User: How can a nanobody grip a site where greasy side chains lie among acidic groups and exposed backbone that needs hydrogen-bond partners? My target is a cupredoxin domain-containing protein from Pseudolabrys taiwanensis.

Target: MPLRFYRRVESGVRVMRLRQAILPTIALLGTMLFPAVAPAQQALGIVVQSRQFAPTQLRATADAPFTLKVTNLDANPIEFASAGLRVDRIVSPNTSVTIDVAALPRGRYTFVDVMHGSPQGVLILD

Starting nanobody: QVQLVESGGALVQPGGSLRLSCAASGFTYRVPATRWYRQAPGKEREWVAGMASRTGITSYEDSVKGRFTISRDDARNTVYLQMNSLKPEDTAVYYCNVYSLTQYWGQGTQVTVSS

Co-folded model of the target and the binder:
């Protein structure tokens, strides 16, 4: 479904933050600790400069949430959008936004700067 | 069915002004992200100005900043490009472009800036 121009759905911030606790396992006989290390949430970065994305292709693990930091180094605002990632954000000049992206299946997910019609970028989840 | 129709292109003297219009039909909600492009003879089409879909925040190519203003009238489903202080190098066919899942293009309107 395309992003709607009206904010009729998803007006709330129902962000599901899944935090995994680290549970140390203590082996009484061996005194060895095997802590359960929570998987680090993936963090990806994209820079916009001269109306181009850098990088134009990113990779991340499918079926896991991640964060995406979009940094705008240009003097004009941009609108970073992706229907597949369910993202549509304004990034003011010389600033960054960090976007929480929910877990998505394996696939290729395009993103664009809809204000300028830049070349598309792609995020590969595998 | 989405349709975009540009109008307002004309022959004008250097220093003059024009207002281009882009009438959009086939959308049932707010006008989506809109952009203006231009193509001079023998050149590639270039981006001129853009307006964000929901906020209406604007952005301009450096050579037109301060001279061109993009705006919109949601009640009429129309986007405008006000062009002031026109120069011969602004001579081009101007195209309206709308992004909503995919791009939609108008047929263009000719602007000629000449003595």
């Amino acid at each position: 479904m395309p992003l709607r121009f009206y904010r009729r759905v998803e007006s709330g911030v129902r962000v599901m933050r899944l935090r995994q606790a680290i549970l140390p396992t203590i082996a009484l006989l061996g005194t060895m600790l095997f802590p359960a290390v929570a998987p680090a949430q993936q963090a990806l970065g994209i820079v916009v400069q001269s109306r181009q994305f850098a990088p134009t292709q990113l990779r991340a693990t499918a079926d896991a949430p991640f964060t995406l930091k979009v940094t705008n180094l240009d003097a004009n605002p941009i609108e970073f959008a992706s229907a597949g990632l369910r993202v549509d954000r304004i990034v003011s000049p010389n600033t960054s936004v960090t976007i929480d992206v929910a877990a998505l299946p394996r696939g290729r997910y395009t993103f664009v700067d809809v204000m300028h019609g830049s070349p598309q970028g792609v995020l590969i989840l595998d | 069915q989405v349709q975009l129709v540009e109008s307002g292109g004309a022959l004008v003297q250097p220093g003059g002004s024009l207002r281009l219009s882009c009438a959009a039909s086939g959308f049932t909600y707010r006008v989506p992200a809109t952009r203006w492009y231009r193509q001079a003879p023998g050149k590639e089409r270039e981006w001129v100005a853009g307006m964000a879909s929901r906020t209406g925040i604007t952005s301009y190519e450096d050579s037109v900043k301060g001279r061109f203003t993009i705006s919109r009238d949601d009640a009429r489903n129309t986007v405008y490009l006000q062009m002031n202080s026109l120069k011969p190098e602004d001579t081009a066919v101007y195209y309206c472009n709308v992004y909503s899942l995919t791009q939609y293009w108008g047929q263009g309107t000719q602007v000629t800036v000449s003595s």

Advisor: It has to cover the nonpolar surface while satisfying the polar groups. With each chain numbered sequentially, binder R35, Y37 and W47 hydrogen-bond to the backbone of the target loop V114, M115 and H116. Binder A33 and Y99 rest against V114, while CDR2 reaches the target's E79, D88 and I90. All structures and binding changes here are computational predictions rather than experimental observations.

User: What does R to W at position 54 of the binder do?

Advisor: Predicted affinity decreases sharply, so the starting design remains the baseline. R54 in CDR2 forms a salt bridge with target D88, whereas the variant cannot be placed reliably on the target. The bulky ring may be hard to accommodate, though without a trustworthy structure the cause is uncertain.

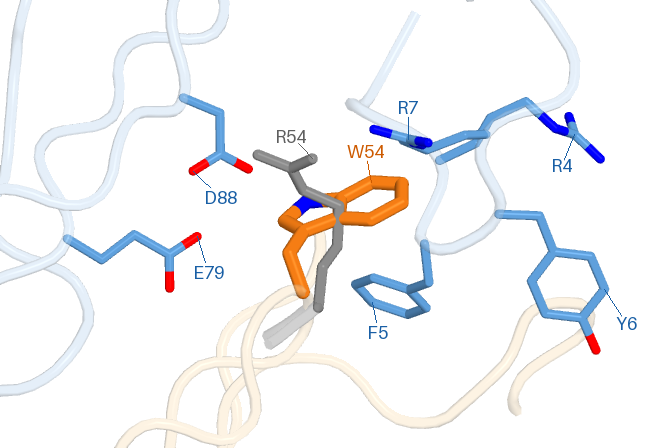
R to W at position 54, overlaid on the earlier pose, with the old side chain gray, the new one orange and target residues, including E79 and D88, blue. Throughout, dashed lines are the polar contacts of just the one model drawn; the discussion ignores those that don't recur across predictions.

User: And R to V at position 35?

Advisor: This is a large predicted loss, and it is dropped. R35 in CDR1 hydrogen-bonds to the backbone of target V114 and lies along the loop through G117. With valine, no dependable binding arrangement emerges, plausibly because it has neither arginine's reach nor its hydrogen-bond donors.

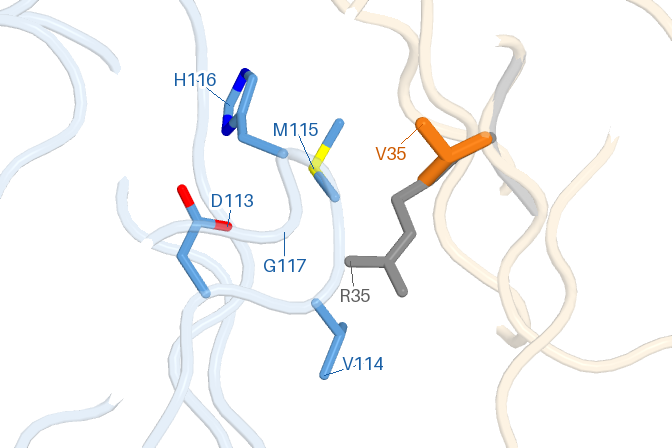
R to V at position 35, overlaid on the earlier pose beside target D113 through G117.

User: What about T to S at position 58?

Advisor: The substitution is predicted to be harmless, but no improvement, so threonine stays. Either CDR2 residue only grazes target P77 and M115. Binder K65 loses its hydrogen bond to target N76, apparently at little cost.

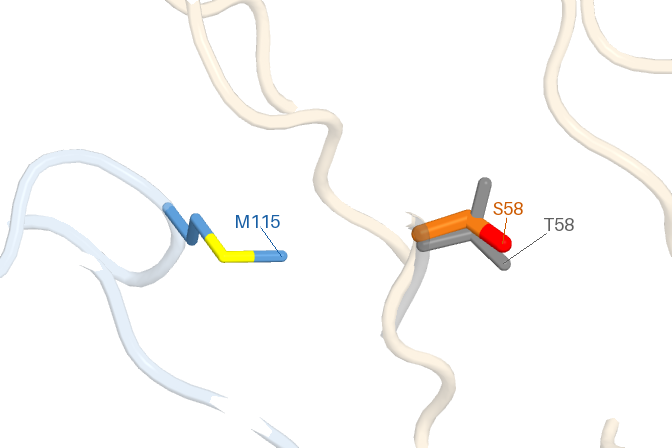
T to S at position 58, with target M115.

User: How does Y to M at position 29 fare?

Advisor: Predicted affinity is about unchanged, and the baseline stands. Neither side chain at this CDR1 position keeps a lasting contact with the target, which probably explains the indifference.

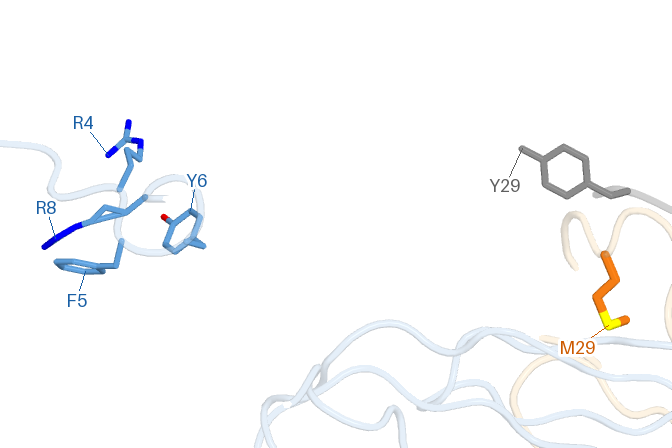
Y to M at position 29, with target R4, F5, Y6 and R8.

User: What happens with L to A at position 101?

Advisor: The variant is level by the score and is not kept. L101 in CDR3 merely brushes target A83, and alanine gives up that touch, which seems to contribute little.

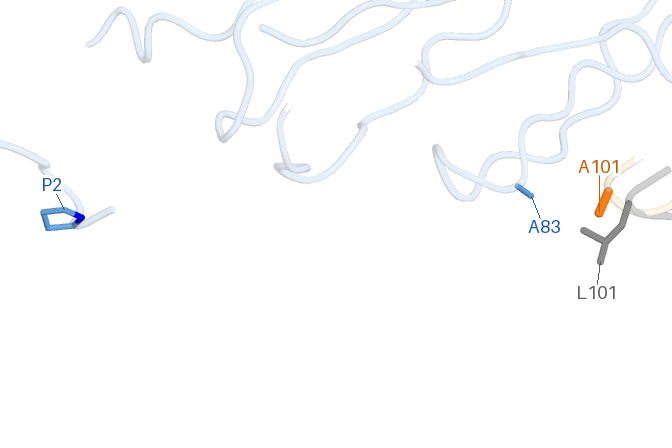
L to A at position 101, with target P2 and A83.

User: And P to K at position 32?

Advisor: Predicted affinity increases, and K32 joins the baseline. Proline at this CDR1 position has no stable target contact, and lysine only skims V114. Binder I57 gains contact with target M115, while binder S53 and K65 lose their hydrogen bonds to target E79 and N76, respectively. These contacts do not readily explain the gain, although a positive charge may suit the site's acidic residues.

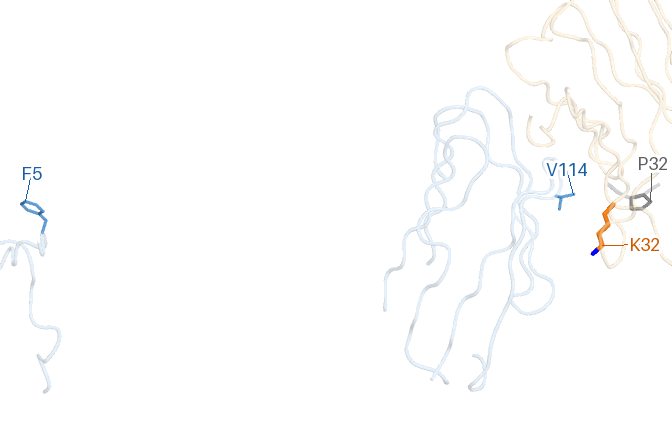
P to K at position 32, with target F5 and V114.

User: What does the trial of A to L at position 52 show?

Advisor: It is predicted to be helpful, so L52 is carried forward with K32. Alanine in this CDR2 position meets only target M115, whereas leucine also reaches E79, I90 and V114. Around target M115, binder W47 and S59 gain packing as R35 and I57 lose it, and S59 gives up its hydrogen bond to target H116. The larger nonpolar side chain probably fills space over the hydrophobic patch.

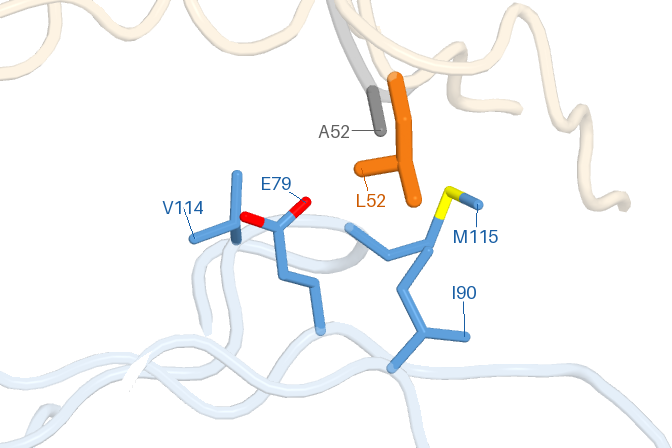
A to L at position 52, with target E79, I90, V114 and M115.

User: How about A to K at position 33?

Advisor: The nanobody is far less likely to bind, by the model, and alanine stays. A33 in CDR1 sits against target V114, but the lysine variant has no credible docked position. A long, charged side chain may fit poorly in this nonpolar spot.

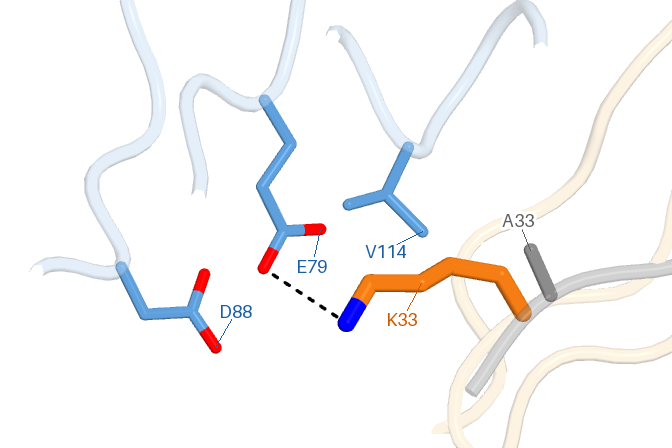
A to K at position 33, with target E79, D88 and V114.

User: And T to D at position 55?

Advisor: There is no clear predicted gain or loss, so the baseline holds. T55 in CDR2 leans on target I90, which aspartate hardly reaches. Binder L52 also loses I90, while binder R54 picks it up and hydrogen-bonds to the backbone of target D88. These shifts may cancel out.

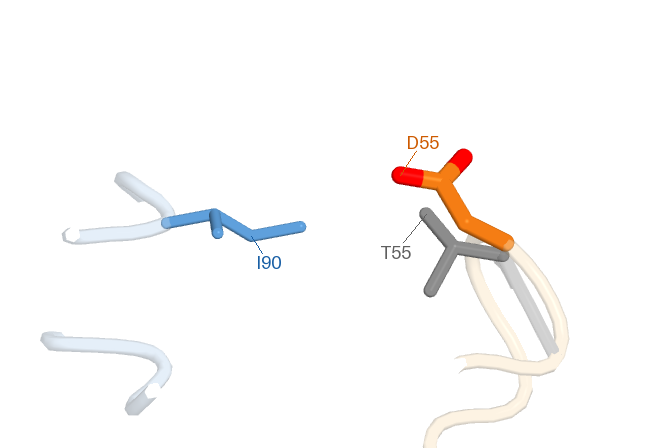
T to D at position 55, with target I90.

User: What comes of M to I at position 51?

Advisor: It is predicted to be neutral and is not adopted. Both CDR2 side chains have only marginal contact with target M115. Binder L52 slips off target I90 without an evident penalty.

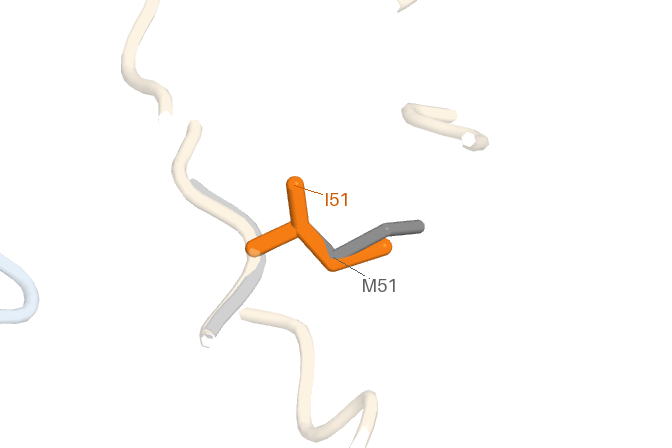
M to I at position 51, with no target residue close enough to draw.

User: What about T to W at position 58?

Advisor: Predicted affinity hardly moves, and threonine remains. Tryptophan grazes target M115 just as threonine does, and binder L52 again loses target I90. Since both serine and tryptophan are tolerated, this side chain probably lies outside the tightly packed interface.

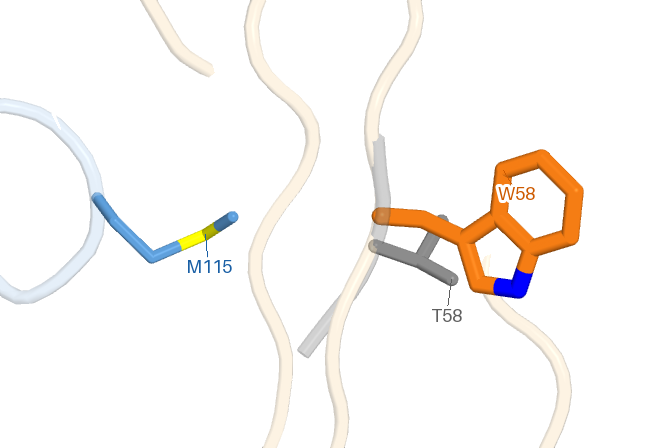
T to W at position 58, with target M115.

User: What if R to H at position 35 comes with Y to F at position 99?

Advisor: The pair is far inferior by the score and is discarded. H35 keeps arginine's hydrogen bonds to the backbone of target V114 and M115 but loses its packing against H116. In CDR3, Y99 rests on target V114, whereas F99 rests on V112. Binder W47 loses both its hydrogen bond and its packing with target M115, although binder Q103 gains a bond to the backbone of target G117. A loosened hold on the loop may be responsible, but this trial cannot assign the loss to either substitution.

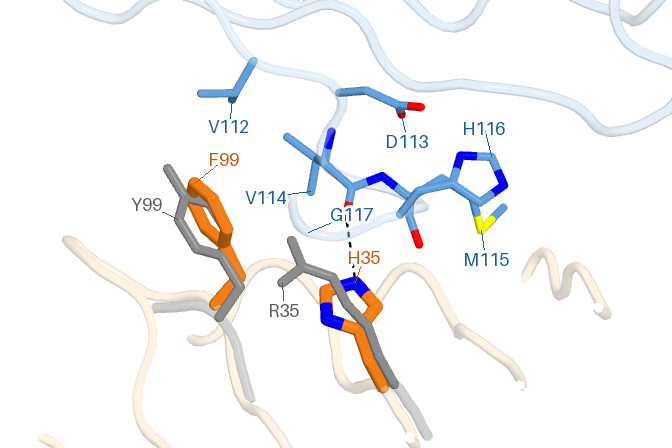
R to H at position 35 and Y to F at position 99, with target V112 through G117.

User: And L to N at position 52?

Advisor: This is predicted to be harmful, so leucine stays. Asparagine trades leucine's broad packing for a hydrogen bond to target E79. Binder W47 and S59 stop packing against target M115, and binder R54 loses its salt bridge to target D88. Binder R35 regains packing with M115, and S59 its bond to target H116. As the comparison with alanine also suggests, nonpolar coverage seems to matter here.

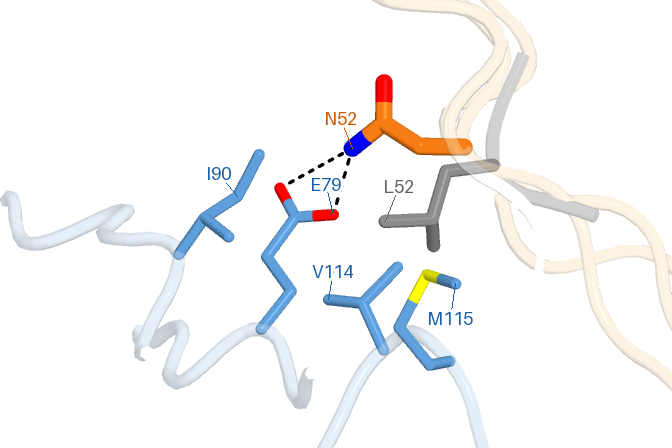
L to N at position 52, with target E79, I90, V114 and M115.

User: How do R to K at position 54 and Q to D at position 103 fare together?

Advisor: They bring a predicted gain, and both enter the baseline. R54's salt bridge to target D88 disappears, and K54 holds no persistent target contact. Neither does glutamine or aspartate at position 103 in CDR3. In the resulting design, binder K32 pairs with D88, which may compensate. Still, the changed residues' own contacts do not explain the gain, and neither can be credited alone.

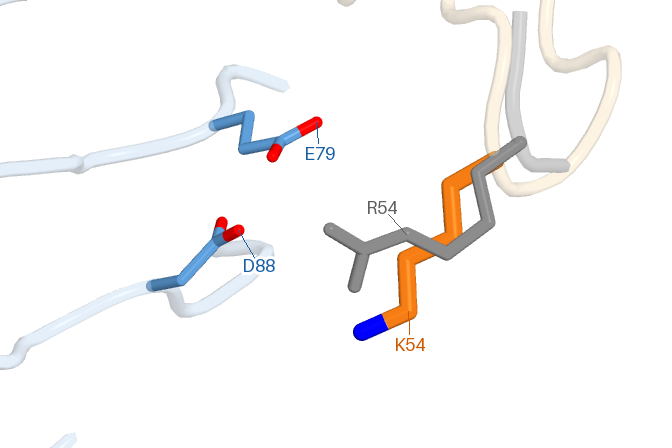
R to K at position 54, with target E79 and D88.

User: What does T to S at position 55 do?

Advisor: The variant is about as likely to bind, by the model, and the baseline is retained. Serine lacks threonine's methyl group and only brushes target I90. As with aspartate, loosening that contact appears to cost little.

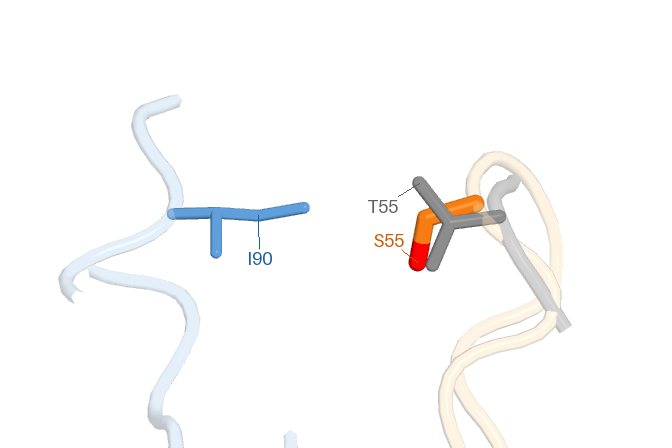
T to S at position 55, with target I90.

User: Which design comes out best, and what does this target want from a binder?

Advisor: The best carries K32, L52, K54 and D103. It is far superior to the start by the score, and its interface is predicted with confidence.

Best design: QVQLVESGGALVQPGGSLRLSCAASGFTYRVKATRWYRQAPGKEREWVAGMLSKTGITSYEDSVKGRFTISRDDARNTVYLQMNSLKPEDTAVYYCNVYSLTDYWGQGTQVTVSS

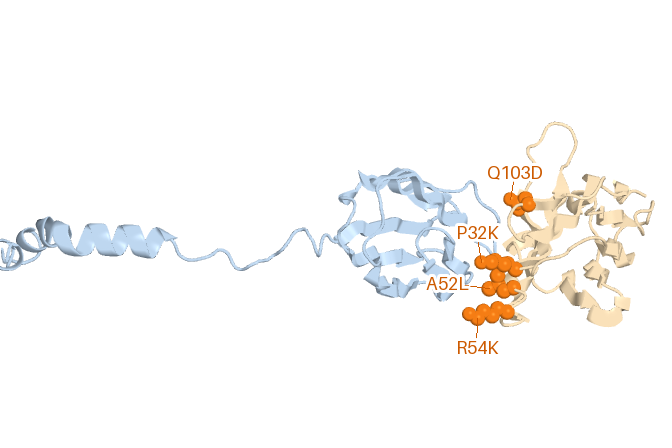
The whole final complex, with the target pale blue, the binder pale orange and side chains that differ from the start as orange spheres.

The predictions favor a binder that hydrogen-bonds to the backbone of the target's V114 to H116 loop while covering its side chains. On the binder, that means the long donor R35 and the aromatic donors Y37 and W47, with a small A33 and an aromatic Y99 against target V114, and a small polar S59 at target N76. They favor a sizeable nonpolar residue, leucine, at position 52, and lysine at position 32, which ends up paired with target D88. Binder K54 and D103 are supported only as a pair.

Binder positions 29, 51, 55, 58 and 101 tolerate the substitutions tried, without predicted benefit. The predictions argue against valine at 35, lysine at 33, asparagine at 52, tryptophan at 54, and H35 combined with F99.